The site on this glutaredoxin domain-containing protein from Pseudomonadota poses a mixed chemical problem. Its largely helical surface sets aromatic and aliphatic side chains among charges of both signs, so a binder has to cover greasy patches while compensating the polar groups it takes out of water. Our binder is an antibody Fv, followed through a ranked series of variants. All structures are models, and all binding effects are predicted from them rather than measured.

The target sequence is: MKTAVVYRMVKPDHVCPFGLKALDLLERNGYQVEDKHLTNDAETQALKDKLNVKTTPQIFIDGERIGGYDDLQAFFWQRGF

The starting Fv is: VH: QVQLQESGPGLVKPSETLSLTCTVSGFSLRGYEVHWVRQAPGKGLEWLGVILASGYAFYNTPFTSRLTISVDTSKNQFSLKLSSVTAADTAVYYCARERFSALDHWGQGTLVTVSS VL: EIVLTQSPDFQSVTPKEKVTITCRASQSISTKLHWYQQKPDQSPKLLIKHASILESGIPSRFSGSGSGTDFTLTINSLEAEDAATYYCQQSDSFQYTFGQGTKLEIK

Predicted structure:
């Protein structure tokens, strides 16, 4: 079973396009996704500071950080998808 | 074997709603994003929007109030509705499949003319 | 909005010549640029993805290069069937944009 974790911004009236695209890409490739919502700017900044990154979403596969949506695309590309 | 085919009326009256269907084969709608792109006669390509497998759609900003993109997975179809059309909406309309941010397969396109 | 500006708008070329088309982005898009060929009365066809990766089935005379804001499509030995309009497209934004197009004609 393939599993992943996605941290993404989800606010009441805001849908993060790259967060949704990351979920979609993982599901299309057979991953069961643990979808972790960052519901406000403080939580989002705390994640960014903890991971030393400037953007969301942030994706983990098998406990290893892949990075953001672009890194996820590169991950699948390198595997011949 | 991947194929996309646009269909719909070739003529639409001003102020009415343009309605198109993209029928796909050779791939699963749940597995790929499909984009709509148009090209006015003699002009370049203009991106209109995309629909995700989840059913959520993103639109090019000028079209957000007039454009609806939807999917019917039971029919292997995507739909585009553009309301309140004018002559400026006359174009060839394409649907195209995305793979890794590039549009790797395109339909043949269907010309829609907006004329009274 | 990320604007892509192609150069030249039009070029008349002789077979077997090397042709270079440029695409400049209004902001850095790393390597998230893709090239399409559109022959008259046909749909666009993907040539190059991610700045430099040749799509399967595309002749090796086509190549792409660049990153950041400046990108180039090269046809190393032009053939008659390469007469077409060429477009660049960026995917750095979730709202895709295309360049205005570069039309190549055969002398």

Antibody residues carry H: or L: for the heavy or light chain, and target residues have no prefix. Numbering is sequential along each chain. Each step starts from the baseline, meaning the best design so far.

We begin with H:L52R in CDR-H2, where the leucine lies against L20 and K21. With the arginine in place, predicted binding falls steeply, and the leucine stays. The variant cannot be placed reliably on the target, but a positive charge probably suits neither the greasy L20 nor the positive K21.

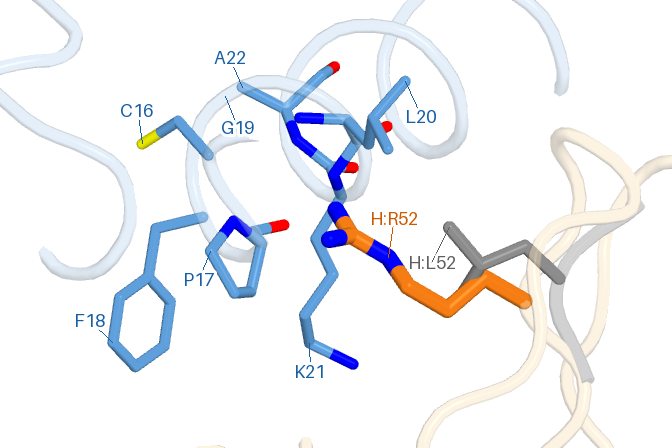
H:L52R is overlaid on the earlier pose near P17, L20 and K21, with the old side chain gray, the new one orange and target residues blue. The close-ups each come from a single predicted structure, whose polar contacts are dashed; the text counts only contacts that most of the models share.

The next step combines H:L52W, H:F100V and L:F94M. Besides that same leucine, it replaces the CDR-H3 phenylalanine that meets Q73, F76, W77 and F81, and the CDR-L3 phenylalanine on P17 and F18. Versus the baseline, the trio is predicted to bind worse and is dropped. No dependable pose emerges, and we cannot divide the blame among the swaps.

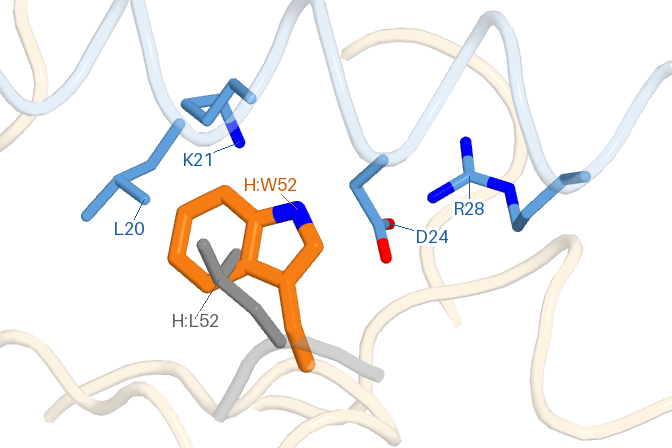
H:L52W is superimposed on the earlier pose beside L20, K21, D24 and R28.

H:R30Y replaces a CDR-H1 arginine that only grazes R28. According to the prediction, it makes the antibody far worse at holding the target, so the arginine remains. The binding geometry is uncertain, and so slight an original contact does not explain the loss.

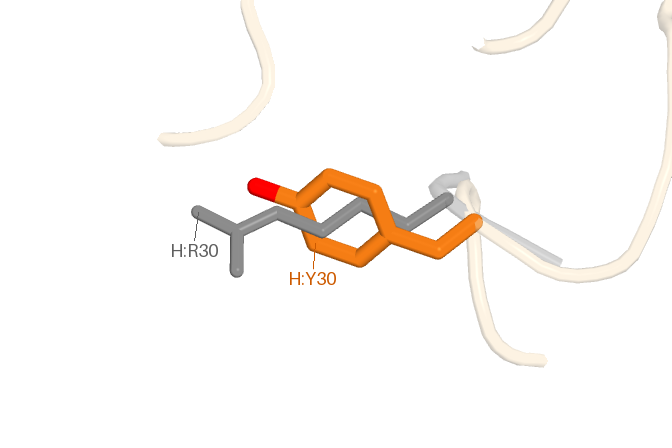
H:R30Y is laid onto the earlier pose, with no target residue near enough to draw.

L:D92R reverses a CDR-L3 charge that sits close to the similarly negative D70. Modelled binding after this swap is much weaker, and it is discarded. One might expect a new salt bridge, but there is no trustworthy pose to support one.

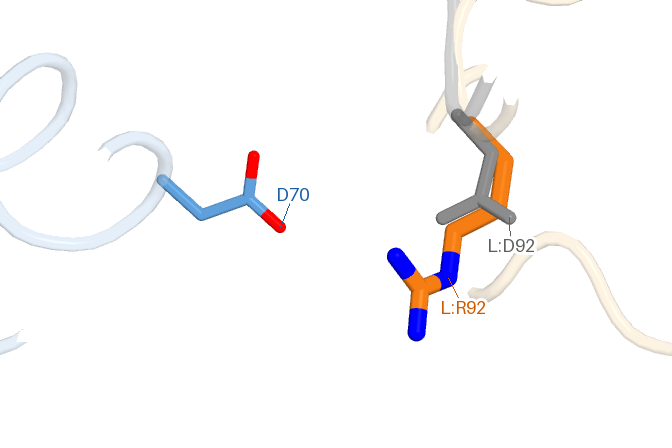
L:D92R is shown beside D70.

L:D92W exchanges the same aspartate near D70 for a large, neutral ring system. This variant is predicted to bind far less strongly than the baseline, so the aspartate stays. Again the pose is unresolved. Both replacements are bulky and remove the acid, so size or an effect on loop shape may outweigh any relief of repulsion.

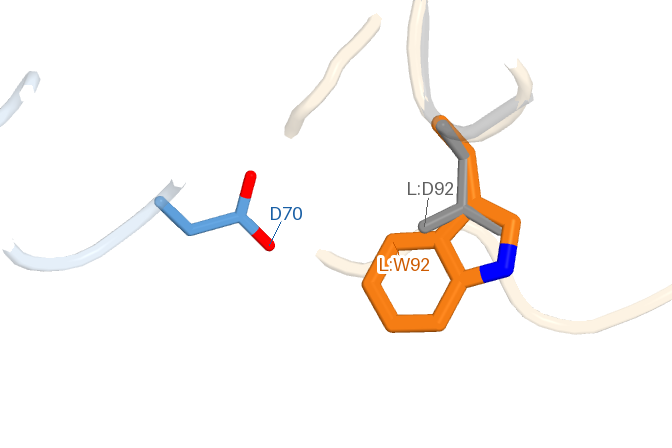
L:D92W is overlaid on the earlier pose next to D70.

L:K49F changes a framework lysine that rests on W77. The computed verdict is an improved binder, which becomes the baseline. Oddly, the phenylalanine has no persistent target contact. Elsewhere, H:Y32 settles against R28 and H:S101 gains a backbone hydrogen bond to Q73, while H:E33 loses its salt bridge to R28. The benefit therefore looks indirect.

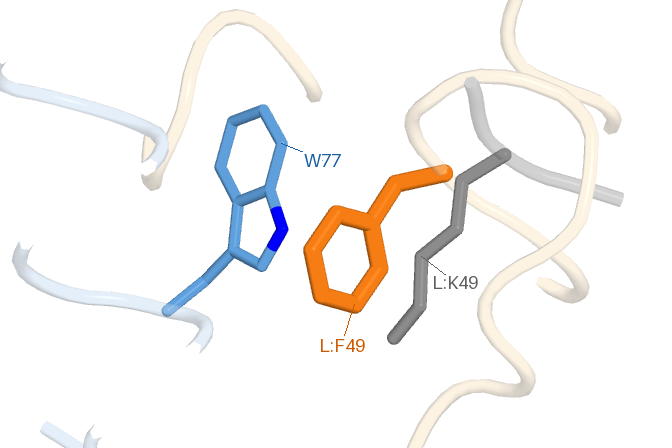
L:K49F is shown with W77.

H:Y32L replaces the CDR-H1 tyrosine now lying against R28. With leucine there, predicted binding falls, and we keep the tyrosine. The leucine makes no lasting contact, and the H:S101 backbone bond to Q73 disappears. A flat ring plausibly offers arginine a better surface than a shorter, branched side chain does.

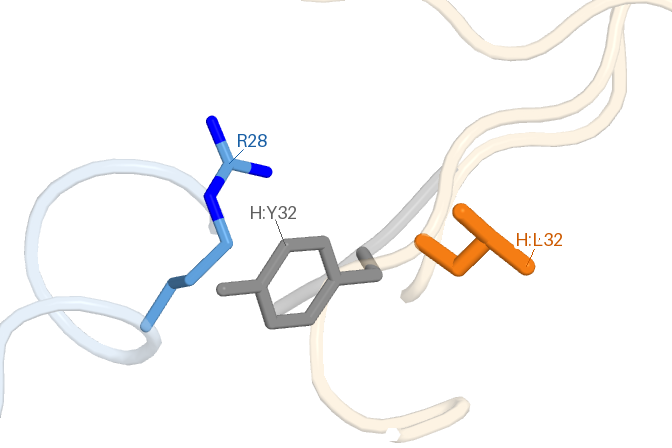
H:Y32L is shown with R28.

H:F100S puts a small polar residue where the baseline's ring nestles among L25, F76, W77 and F81. Against the baseline, it is expected to bind far worse and is set aside. Serine only brushes Q73, and the pose shifts. H:E33 gains bonds to R28 and Y69, but H:Y32 leaves R28 and H:L52 leaves L20. The new polar contacts apparently cannot pay for vacating the aromatic cluster.

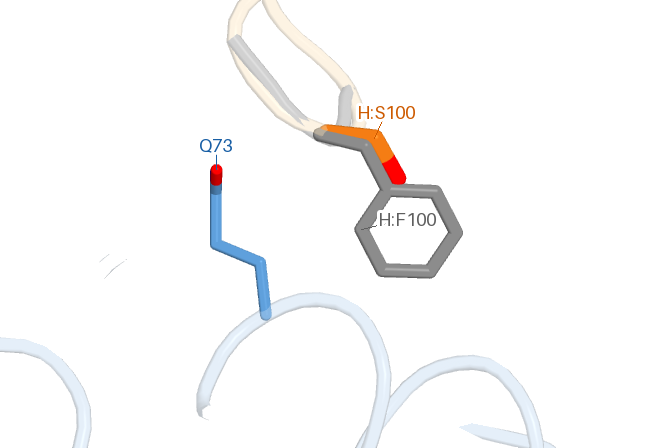
H:F100S is shown near Q73, with the old binder laid onto the new pose.

H:E98Q neutralizes a CDR-H3 glutamate that forms a salt bridge with K21. The prediction has this antibody holding the target far less well, so the glutamate is retained. Glutamine merely skims K21, Y69 and Q73. Polar contacts to D24 and R28 appear elsewhere, but packing on V15, R28 and F76 is lost. Removing a negative charge near K21 is a likely cost, though the wider rearrangement may also count.

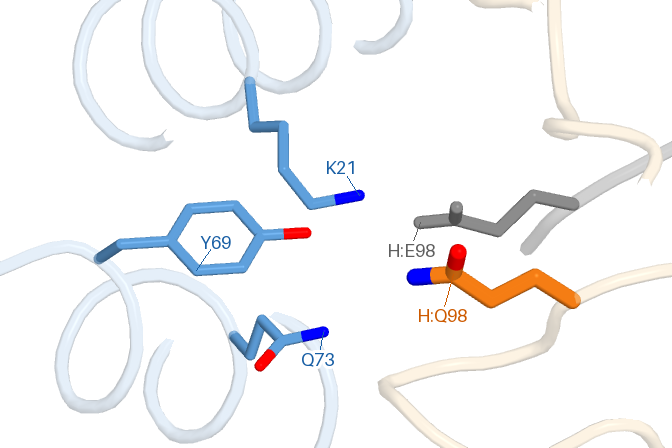
H:E98Q is shown among K21, Y69 and Q73.

Then H:G31K, L:F49K and L:F94V arrive together. Going in, H:G31 in CDR-H1 makes a backbone hydrogen bond to R28, L:F49 has no regular partner, and L:F94 touches P17. Predicted binding after these swaps is stronger, and all three enter the baseline. H:K31 keeps the backbone bond, the restored L:K49 returns to W77, and L:V94 meets P17, F18 and K21. H:E33 regains its bridge to R28, while H:Y32 loses R28 and H:E98 loses its bridge to K21, so neither contact seems indispensable. The compact valine may allow closer seating, but no single swap can take the credit.

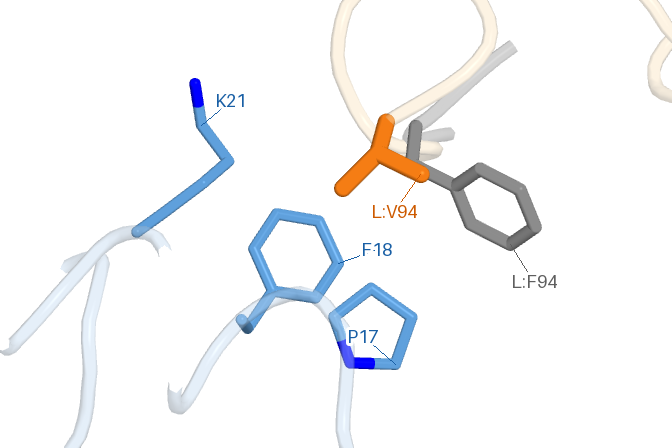
L:F94V is shown against P17, F18 and K21.

H:V34Q alters a CDR-H1 valine with no sustained target contact. The variant is computed to bind more strongly than the baseline and replaces it. Glutamine does not engage the target either, but H:S54 gains a hydrogen bond to D24. A subtle repositioning of the neighbouring loops could be responsible.

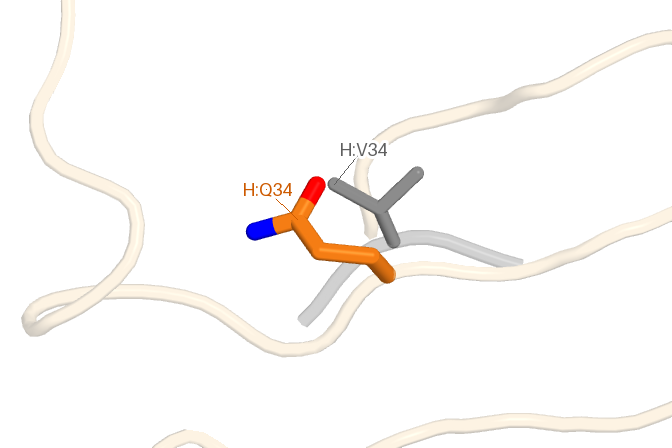
H:V34Q is shown with no target residue close enough to include.

H:L52F enlarges the leucine that now fits against L20, K21 and D24. The predicted verdict is a badly impaired binder, and the baseline stands. The ring reaches P17, L20 and K21, and the H:E98 salt bridge returns, but H:A53 and H:S54 lose their backbone hydrogen bonds to D24. The extra bulk probably levers CDR-H2 away from that aspartate.

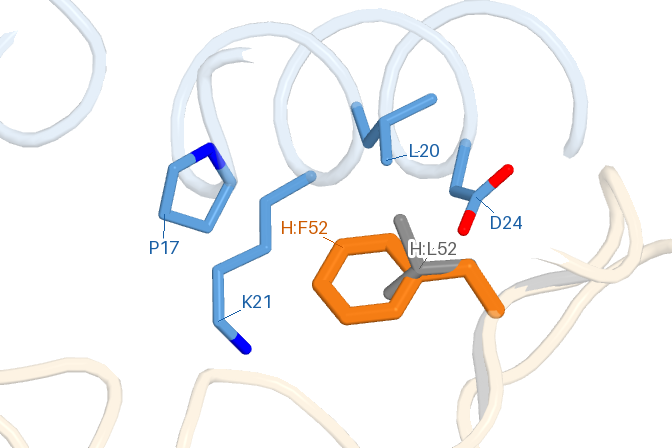
H:L52F is shown with P17, L20, K21 and D24, with the old binder superimposed on the new pose.

H:F100P replaces the ring currently in contact with Q73, F76, W77 and F81. With proline in place, modelled binding drops sharply, and the swap is rejected. Only glancing contacts with Q73 and F81 remain. Like serine, proline presumably cannot fill the space among the aromatics, and it may also distort the loop.

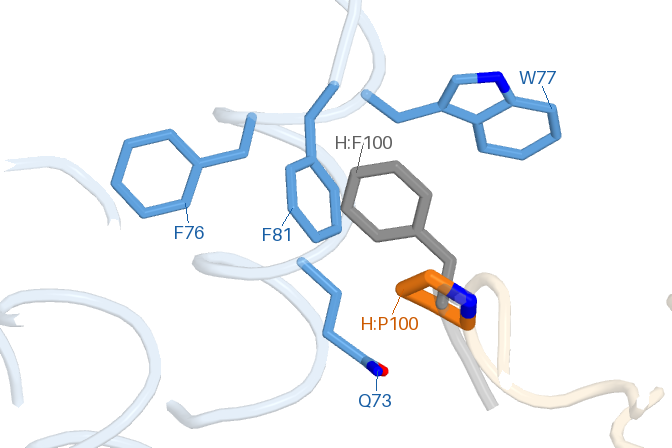
H:F100P is shown among Q73, F76, W77 and F81.

H:L52Y puts a phenol at the leucine's place on L20, K21 and D24. Versus the baseline, it is predicted to bind far worse, so leucine stays. Tyrosine still covers L20 and K21, and the H:E98 bridge reappears, but H:S54 loses its bonds to D24 and H:A53 comes off R28. Every replacement tried here is larger than leucine, which suggests a limit on space.

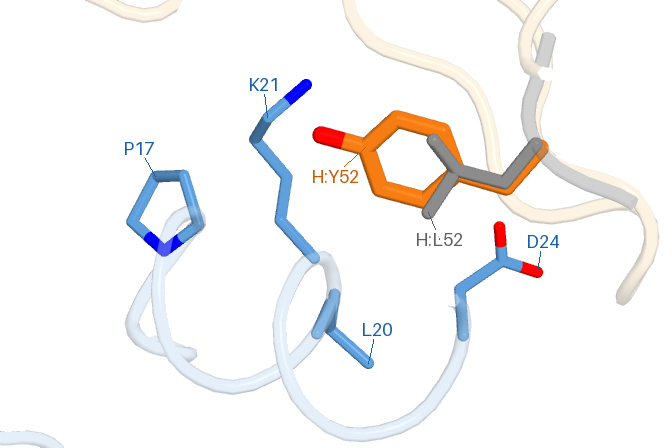
H:L52Y is shown beside P17, L20, K21 and D24.

H:Y56F removes the hydroxyl from a CDR-H2 tyrosine that leans on L20. According to the prediction, the antibody is about as good at holding the target, and the baseline is unchanged. Phenylalanine keeps the L20 contact, so the ring seems to do the work.

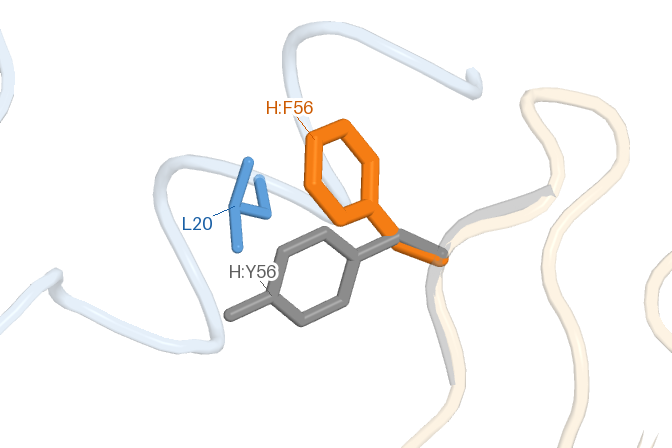
H:Y56F is shown against L20.

H:S54K replaces the CDR-H2 serine that hydrogen-bonds to D24 through both backbone and side chain. Expected binding afterwards is about the same, and the serine is kept. Lysine preserves the backbone bond and trades the other for a salt bridge with E27, apparently an even exchange.

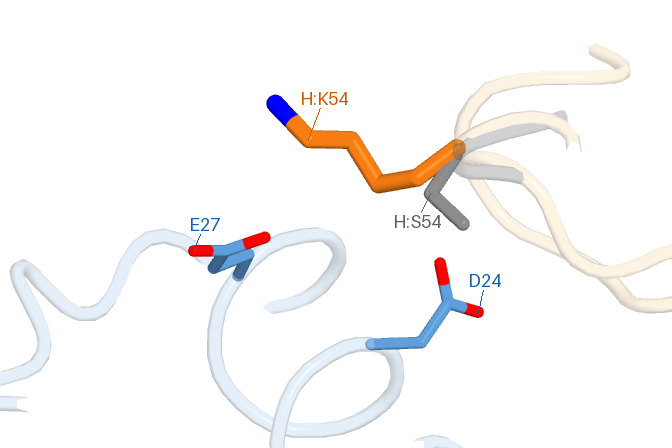
H:S54K is shown with D24 and E27.

The best design overall carries H:G31K, H:V34Q and L:F94V, with L:K49 back as it began. It is predicted to bind far better than the start, and its interface is modelled with confidence.

Its sequence is: VH: QVQLQESGPGLVKPSETLSLTCTVSGFSLRKYEQHWVRQAPGKGLEWLGVILASGYAFYNTPFTSRLTISVDTSKNQFSLKLSSVTAADTAVYYCARERFSALDHWGQGTLVTVSS VL: EIVLTQSPDFQSVTPKEKVTITCRASQSISTKLHWYQQKPDQSPKLLIKHASILESGIPSRFSGSGSGTDFTLTINSLEAEDAATYYCQQSDSVQYTFGQGTKLEIK

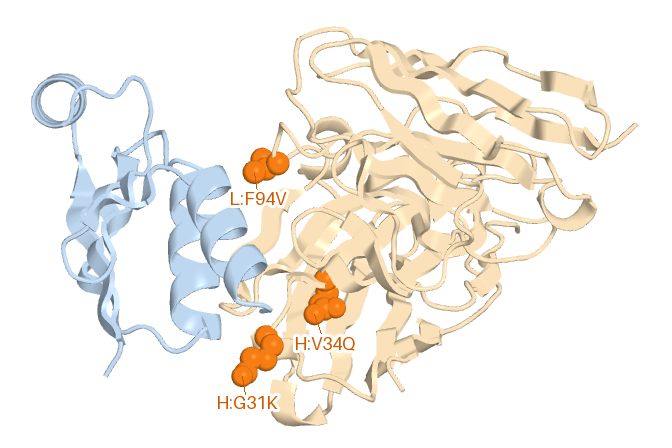
The whole final complex has the target in pale blue, the binder in pale orange and the side chains that differ from the start as orange spheres.

For this target, the predictions favor a phenylalanine at H:100 against F76, W77 and F81, with L:H50 and L:I53 also covering W77. Over L20 and K21 they favor leucine at H:52, apparently small enough to let H:A53 and H:S54 bond to D24. Either tyrosine or phenylalanine serves at H:56, and either serine or lysine at H:54. Valine at L:94 fits against P17 and F18, though it was tested only alongside other swaps, and glutamine at H:34 seems to help from behind the interface.

Around that packing, the favored model pairs H:E33 with K21 and R28, and L:K32 with D70. The predictions argue against arginine or aromatics at H:52, serine or proline at H:100, and bulky replacements for L:D92. They also prefer H:R30 to tyrosine and H:E98 to glutamine, even though neither residue is a prominent contact in the final model.